# Nanobody recognition of a DsrE/DsrF-like protein

An aspartate sits between two alanines in a surface loop of the DsrE/DsrF-like family protein from Thiohalomonas denitrificans, a single charge in a run of small nonpolar residues. This loop and the strands and helices around it form the target site for a 119-residue nanobody. All structures and outcomes here reflect a model's prediction of the interface, and none is a laboratory measurement.

The target sequence, which may be one domain of the protein, is: MKLGVVITGEEMAGPAADLLQAAADRNHELRCFLTDTGIRALDQSGIQELVGSDRLTLAVCEFSMERFEQTVPSAVADAVIVGGQYQDAELAHWCDRVVVY

The starting nanobody is: QVQLVESGGGLVQAGGTLKLSCAASGSTSGIDRMAWYRQAPGKQRELVASINSFGGTEYADSVKGRFTISKDNAENTLYLRMNSLKPEDTAVYYCKALRPYGWKIVDYWGQGTQVTVSS

Predicted starting complex, target first:
């Protein structure tokens, strides 16, 4: 299954990471887009591990990164897509299901 | 497509300084991060320094304080200024660019430039 996850708030980063881990354990294809304060999910170790092991493709909103002064952690620096509205729009087209946090 | 061309390599004595350049051309507006890698004979290619789209930099421990990565966005050129060079810095230096295409990242590599540090 192709599962898309959008994280819009930092308070939901933990629950979203739990969902992504469970979906990865079931071998689903995963894409996650981080926007607004949801970009703080970059600091979640579970998400970093999924990105680092190629079990999750992660994109983050460039404007949110600048606005909230978030950086891409060095552990995943070569793997995170810094983008915007194109990634958000393409997520809806690609996925069998989208979950928004 | 992105093309990367390195220049500025050469032979230098230990303690010397060298400045590498990497000119990027093609679809460069989508590049979000660039880096320098190096490969010494018989060793794996290793990260030397990287710079992201926000100006954040990362350095390998072996080069911290001696090397400086920078980027000229107007010229689409990445630089590596190497000070206090040591014989162990001898390697082929490669420029790398990460360019996303939707939900994929494409890595572009230059051809490399040889840096040789003599004692």
């Amino acid at each position: 299954m192709k599962l898309g996850v959008v994280i819009t708030g930092e308070e939901m980063a933990g629950p979203a990471a739990d969902l992504l881990q469970a979906a990865a354990d079931r071998n689903h294809e995963l894409r996650c887009f981080l926007t607004d304060t949801g970009i703080r999910a970059l600091d979640q170790s579970g998400i970093q591990e999924l990105v680092g092991s190629d079990r999750l493709t992660l994109a983050v909103c460039e404007f949110s990164m600048e606005r909230f002064e978030q950086t891409v952690p060095s552990a995943v620096a070569d793997a995170v897509i810094v983008g915007g509205q194109y990634q958000d729009a393409e997520l809806a087209h690609w996925c069998d299901r989208v979950v928004v946090y | 497509q992105v093309q990367l061309v390195e220049s500025g390599g050469g032979l230098v004595q230990a303690g010397g300084t060298l400045k590498l350049s990497c000119a990027a051309s093609g679809s460069t507006s989508g590049i979000d991060r660039m880096a320098w890698y190096r490969q010494a004979p018989g060793k794996q290619r290793e990260l030397v320094a990287s710079i992201n789209s926000f100006g954040g930099t990362e350095y390998a421990d072996s080069v911290k304080g001696r090397f400086t990565i920078s980027k000229d966005n107007a010229e689409n050129t990445l630089y590596l200024r190497m000070n206090s060079l040591k014989p162990e810095d001898t390697a082929v230096y490669y420029c790398k660019a990460l360019r996303p295409y939707g939900w994929k990242i494409v890595d572009y590599w230059g051809q490399g430039t040889q840096v040789t540090v003599s004692s």

Residues are numbered sequentially along each chain, without an antibody numbering scheme. Each candidate is made from the best design so far, called the template, and is compared with it. Substitutions are always in the binder.

## CDR3 between strands and helix

The first candidate substitutes W to T at position 103, and its predicted affinity is much lower. In the template, this CDR3 tryptophan lies against the target's strand residues R31, C32, F33, T57, L58 and A59 and its helix residues Q87 and L91. It also forms a hydrogen bond to the backbone of Q87. With threonine, the model finds no reliable placement for the nanobody. A short side chain cannot span what an indole ring covers, which suggests that W103 anchors the complex.

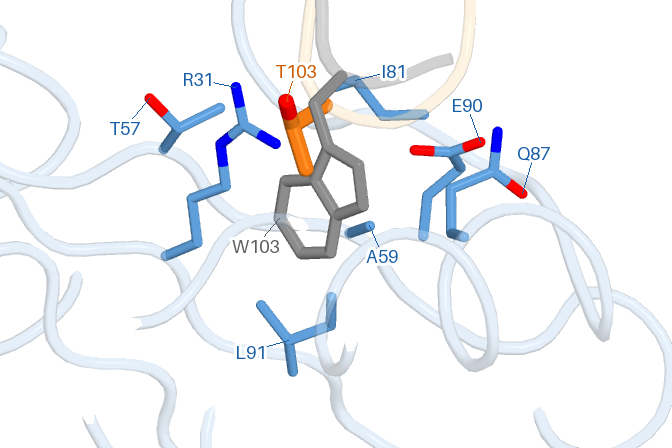
W to T at position 103, overlaid on the template's pose near target R31, T57, A59, Q87 and L91, with the old side chain gray, the new one orange and target residues blue. The close-ups each come from a single predicted structure, whose polar contacts are dashed; the description keeps to bonds found in a majority of the models.

## CDR2 and the surface around M65

With E to R at position 58, the nanobody is predicted to bind more weakly. The CDR2 glutamate only grazes the target's S74, yet the arginine version has no well-defined pose. So light a contact does not explain the loss, though the reversed charge may matter.

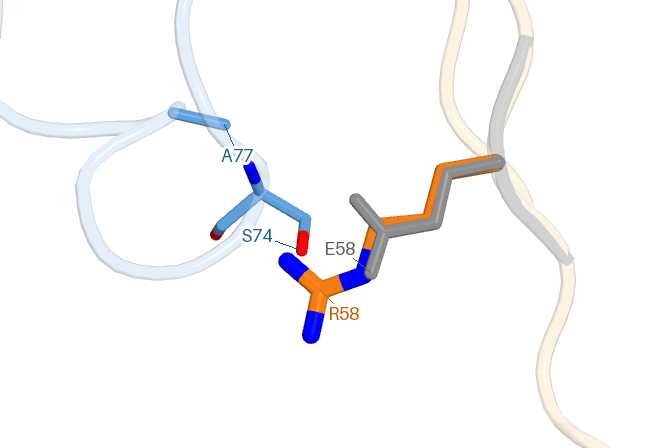
E to R at position 58, overlaid on the template's pose beside target S74 and A77.

Substituting F to N at position 54 lowers the predicted affinity. The CDR2 phenylalanine rests on the target's E62, M65 and E66, where methionine and the methylene groups of the glutamates offer nonpolar surface. Asparagine leaves the placement uncertain, perhaps because it gives up the ring's packing and is too short to find other partners.

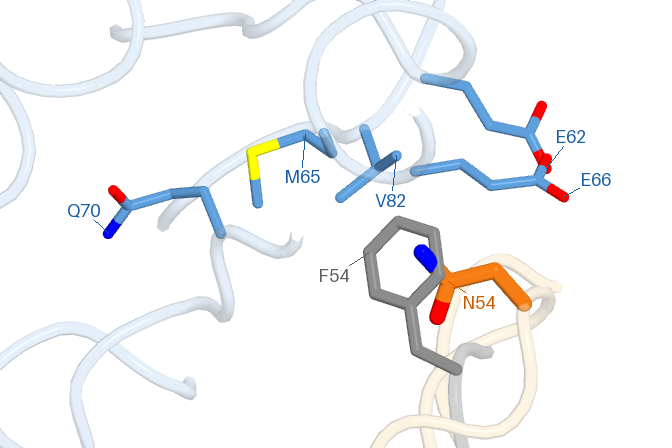
F to N at position 54, with target E62, M65, E66, Q70 and V82.

Another candidate combines F to R at position 54 with G to L at position 102, and is predicted to bind more weakly. In the template, F54 covers the M65 patch and the backbone of G102, in CDR3, hydrogen-bonds to the target's Q87. Arginine might seem a match for the target's nearby glutamates, but no convincing complex emerges. Either substitution could be responsible.

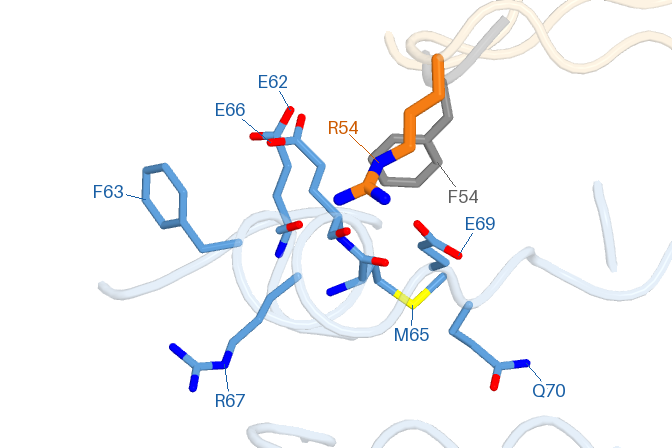
F to R at position 54, overlaid on the template's pose among target E62, M65, E66, R67 and Q70.

## CDR3 and CDR1 along the D78 loop and I81 strand

For P to Y at position 100 together with K to V at position 104, predicted affinity is lower. Both positions are in CDR3 near the target's I81, which P100 leans on and K104 only brushes. The candidate has no dependable pose. Tyrosine may be too bulky, or the branched valine may alter the loop, and the pair does not separate these possibilities.

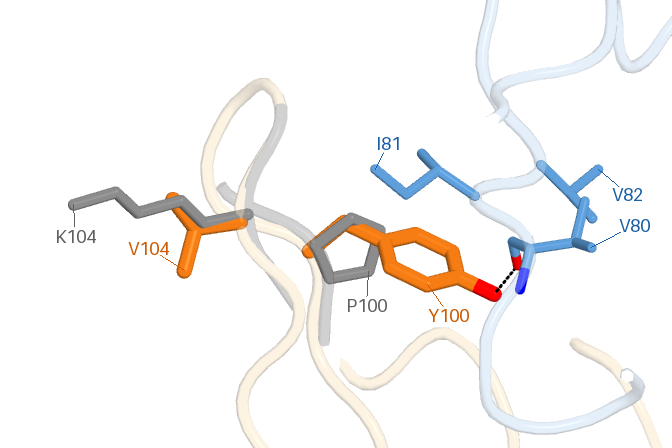
P to Y at position 100 and K to V at position 104, beside target V80, I81 and V82.

G to I at position 102, made alone, gives a nanobody predicted to bind more weakly. The template's hydrogen bond to the target's Q87 uses backbone atoms that isoleucine also has, but the model can no longer place the binder with confidence. Glycine probably allows a close approach or a tight turn next to W103 that a bulky residue hinders. This would also fit the earlier leucine candidate.

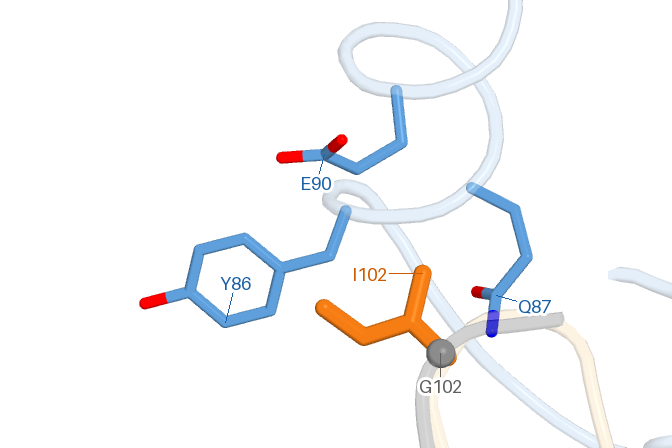
G to I at position 102, near target Y86, Q87 and E90.

Two methionines, R to M at position 33 and K to M at position 104, together lower the predicted affinity. R33, in CDR1, hydrogen-bonds to the backbone of the target's A77 and V80, whereas K104 hardly meets the target. The pose becomes uncertain. Methionine cannot reproduce the arginine's bonds and may supply too little packing in exchange, although its effect is not isolated.

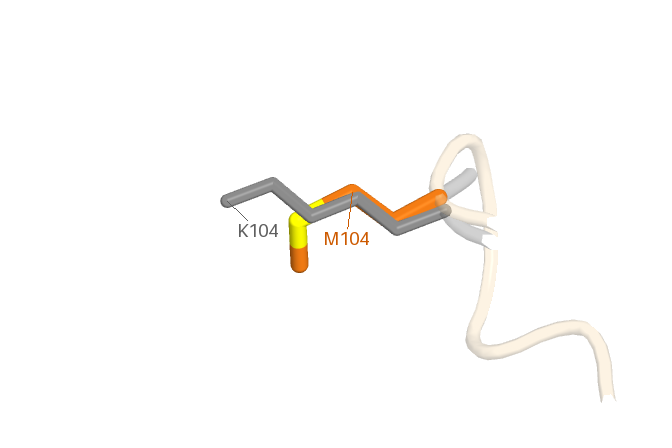
K to M at position 104, overlaid on the template's pose, with no target residue close enough to be drawn.

The candidate with L to K at position 98 and I to T at position 105 is predicted to bind more weakly. In the template's CDR3, L98 rests against the target's D78, and I105 covers A79, V80 and I81. No clear binding mode remains. A lysine close to an aspartate does not guarantee a useful salt bridge, and threonine offers less nonpolar surface than isoleucine. Either could contribute.

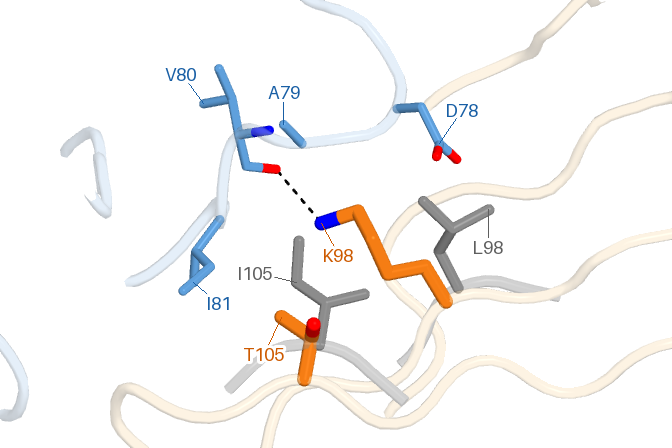
L to K at position 98 and I to T at position 105, along target D78, A79, V80 and I81.

When D to P at position 32 accompanies I to R at position 105, predicted affinity is lower. The binder's D32, in CDR1, makes only glancing contact with the target's V80 and V82, while I105 sits on the nonpolar stretch beside them. The model does not settle on a complex. Arginine's charge plausibly suits that stretch poorly, but proline could also distort CDR1.

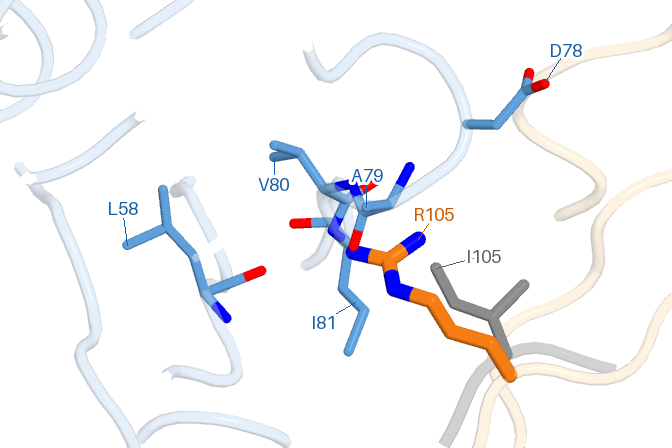
I to R at position 105, overlaid on the template's pose near target L58, D78, A79, V80 and I81.

## CDR1 and CDR2 from A77 to V82

With R to Y at position 33, predicted affinity is higher, and the candidate becomes the template. The arginine's hydrogen bonds to the backbone of the target's A77 and V80 give way to a ring lying against A77 and D78. Elsewhere, the binder's F54 gains contact with the target's V82, while the framework residue Y37 loses its hydrogen bond to D78 and the binder's K96 loses its salt bridge to the same aspartate. Broad packing on this loop appears to be worth more than those polar links, which on an exposed surface must compete with water.

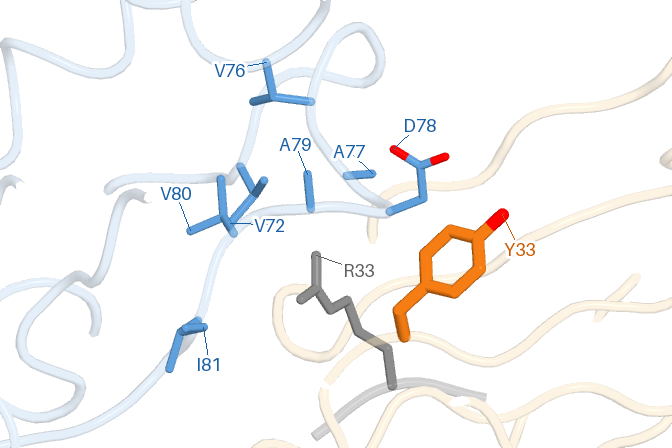
R to Y at position 33, with target V72, A77, D78, A79 and V80.

After substituting S to Y at position 53, the nanobody is predicted to bind more tightly. The CDR2 serine scarcely reaches the target's V82. Tyrosine packs against both V82 and E62 and hydrogen-bonds to E62, and the neighboring F54 picks up contact with the target's V72. The ring probably fills space that serine leaves empty, with its hydroxyl reaching the carboxylate. Y53 joins Y33 in the template.

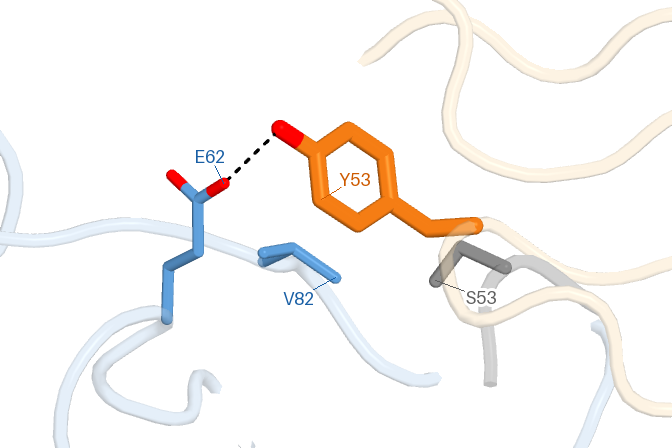
S to Y at position 53, with target E62 and V82.

D to Y at position 32 makes the predicted affinity much lower. In the current template, the binder's D32 lies against the target's V82 and hydrogen-bonds to its backbone. With tyrosine there is no trustworthy pose. The substitution removes the carboxylate and adds a ring where the binder's Y53 and F54 already meet V82, so the lost bond or crowding in this particular setting may be the cause.

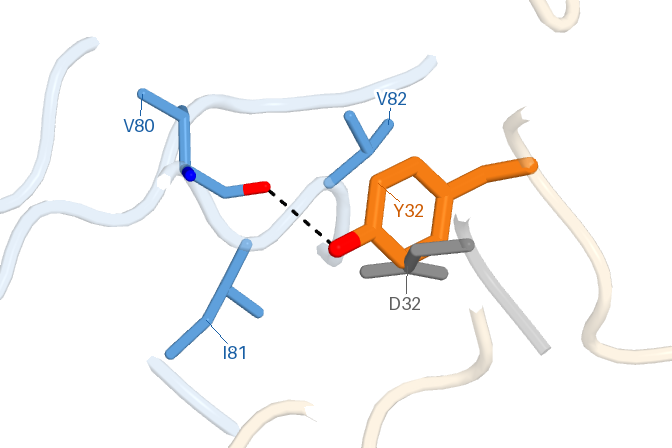
D to Y at position 32, beside target V80, I81 and V82.

## CDR3 and CDR1 at I81 and D78

P to T at position 100 leaves the predicted affinity about the same. Threonine rests on the target's I81 as proline does, suggesting that a compact side chain is enough and the proline ring is dispensable. The template keeps P100.

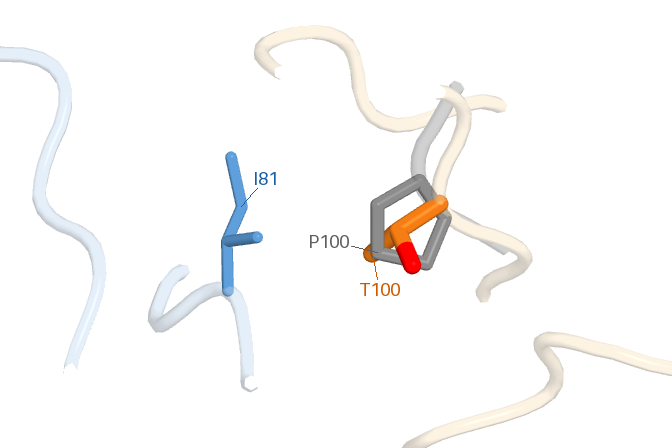
P to T at position 100, beside target I81.

The candidate with K to R at position 104 is predicted to bind about as tightly as the template. Neither side chain makes a consistent contact with the target, and the charge is conserved, so little change is expected. K104 stays.

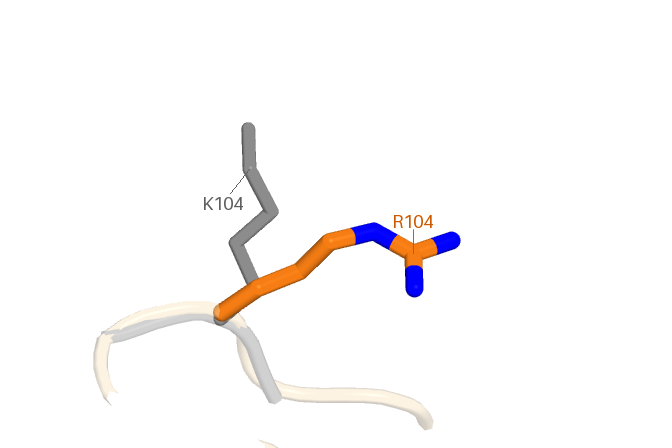
K to R at position 104, with no target residue close enough to be drawn.

Pairing Y to Q at position 33 with L to V at position 98 yields a nanobody predicted to bind much more weakly. In the template, Y33 covers the target's A77 and D78, and L98 also presses on D78. The candidate cannot be placed reliably. Losing the ring while shortening the leucine probably leaves this loop with too little contact, though the share of each substitution is unknown.

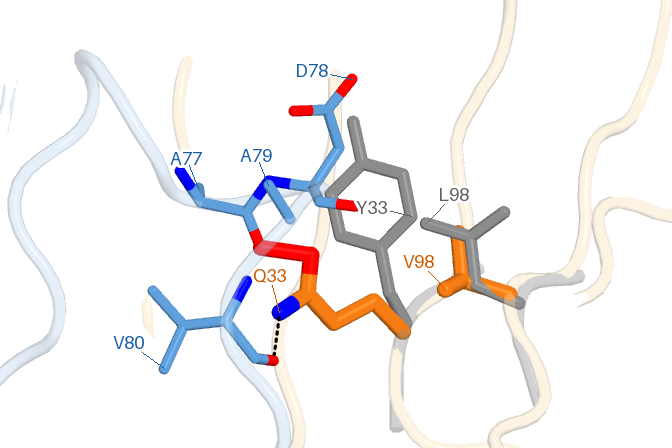
Y to Q at position 33 and L to V at position 98, along target A77, D78, A79 and V80.

## The rim around E62, V72 and D78

For F to Y at position 54 with L to D at position 98, predicted affinity is much lower. The template's F54 now sits among the target's M65, E66, V72 and V82, and L98 is against D78. The binding mode becomes indeterminate. An aspartate beside the target's D78 should be repelled, and the added hydroxyl at 54 may not fit, but neither effect is tested alone.

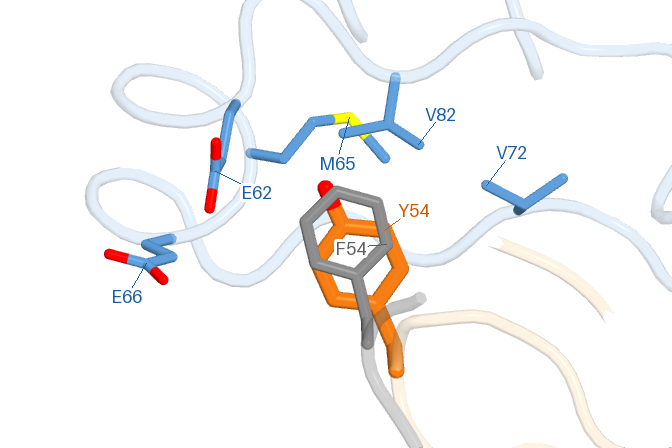
F to Y at position 54, among target E62, M65, E66, V72 and V82.

With only F to L at position 54, the nanobody is predicted to bind much more weakly. Where phenylalanine packs against the target's M65, E66, V72 and V82, leucine merely skims M65, Q70, T71 and V72. Nonpolar character alone seems insufficient. Leucine lacks the ring's broad face, and its side chain cannot make hydrogen bonds in compensation.

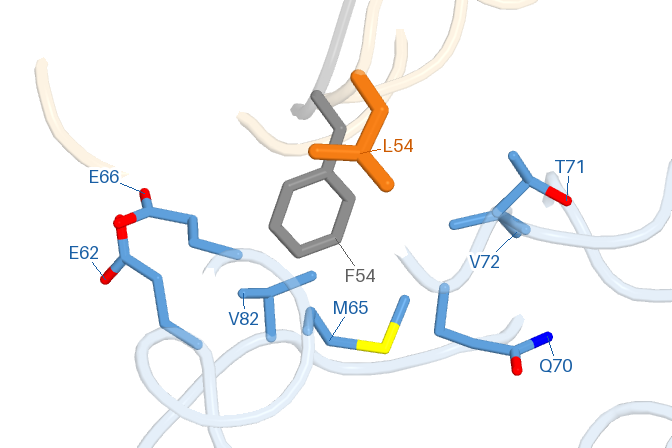
F to L at position 54, near target M65, Q70, T71, V72 and V82.

Substituting F to Q at position 54 and P to T at position 100 raises the predicted affinity, and both enter the template. Glutamine trades the ring's packing for hydrogen bonds to the backbone of the target's Q70 and V72, while T100 keeps the contact with I81. Because T100 alone makes little difference on the same template, Q54 is the likely source of the gain. Its extra methylene may let it reach backbone groups that asparagine could not in the earlier template. The gain comes although the binder's D32 loses its hydrogen bond to V82, and Y53 loses both its bond and its packing with E62.

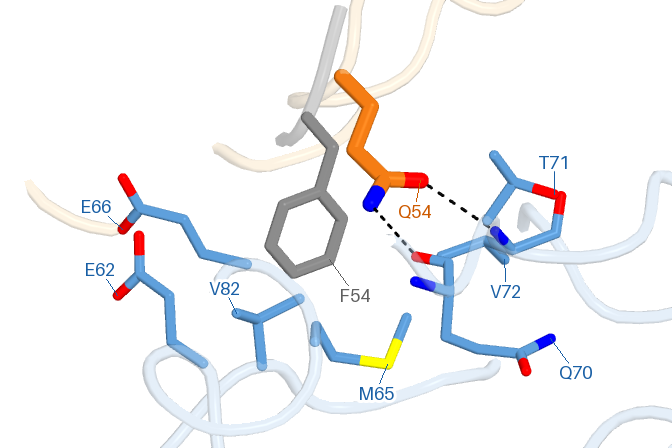
F to Q at position 54, near target M65, Q70, T71, V72 and V82.

The candidate with D to Y at position 32 and L to N at position 98 is predicted to bind more tightly, and becomes the template. Y32 keeps the aspartate's packing on the target's V82 and adds a hydrogen bond to E62. N98 replaces leucine's packing on D78 with a hydrogen bond to that residue's backbone, using an uncharged amide. The two contributions cannot be separated.

The same tyrosine, made alone on an earlier template, gives much lower predicted affinity. Since then F54 has gone, D32 has lost its backbone bond and Y53 has released E62, so Y32 may now have both room and a free partner. The accompanying N98 could also account for the difference.

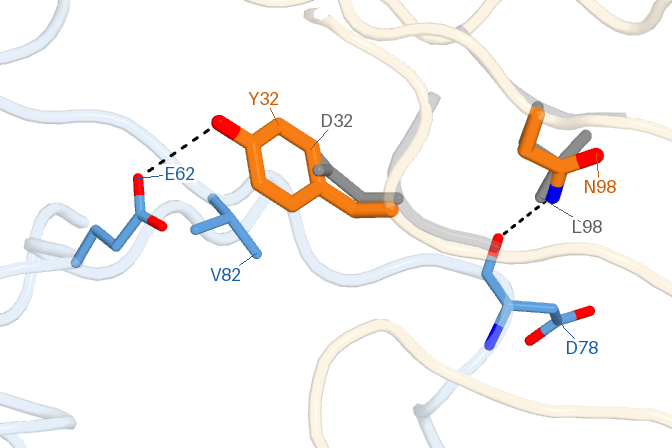
D to Y at position 32 and L to N at position 98, with target E62, D78 and V82.

## The interface as a whole

This last template is the best design overall, with a confidently modelled interface and a predicted affinity much higher than that of the start. It carries Y32, Y33, Y53, Q54, N98 and T100.

Its sequence is: QVQLVESGGGLVQAGGTLKLSCAASGSTSGIYYMAWYRQAPGKQRELVASINYQGGTEYADSVKGRFTISKDNAENTLYLRMNSLKPEDTAVYYCKANRTYGWKIVDYWGQGTQVTVSS

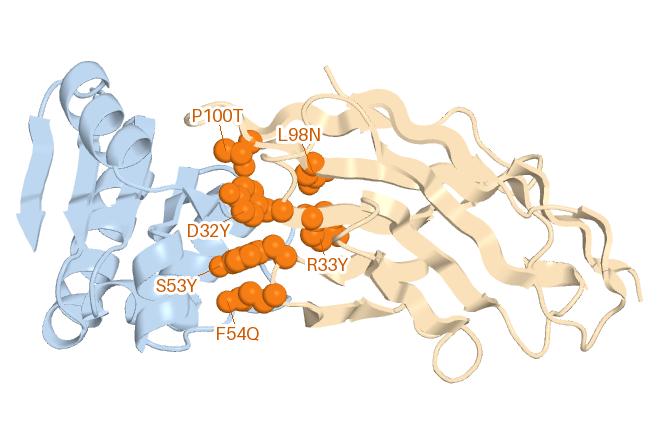
The whole final complex, with the target pale blue, the binder pale orange and the side chains that differ from the start as orange spheres.

The predictions favor a binder anchored by tryptophan at 103, spanning the target's strands and the helix that carries Q87, E90 and L91. They favor glycine beside it at 102, and a nonpolar isoleucine at 105 against the target's A79 and I81, although 105 is only ever varied in pairs. Position 100 accepts proline or threonine, and 104 accepts lysine or arginine.

Around this anchor, the modelled interface prefers tyrosine at 33 over the target's A77 and D78, tyrosine at 53 on V82, and glutamine at 54 to bond with the backbone of Q70 and V72. In that setting, tyrosine at 32 and asparagine at 98 are favored as a pair, reaching the target's E62 and the backbone of D78. Glutamate remains at 58, against the target's S74.

The predictions argue against a small residue at 103, bulk at 102, arginine at 58, and leucine or asparagine at 54. They also caution against adding tyrosine at 32 alone while F54 is present and, on the weaker evidence of paired substitutions, against a charge at 98 or 105. Although the site contains several acidic residues, no candidate that adds a positive charge has a higher predicted affinity. The favored contacts are aromatic packing and hydrogen bonds from uncharged side chains.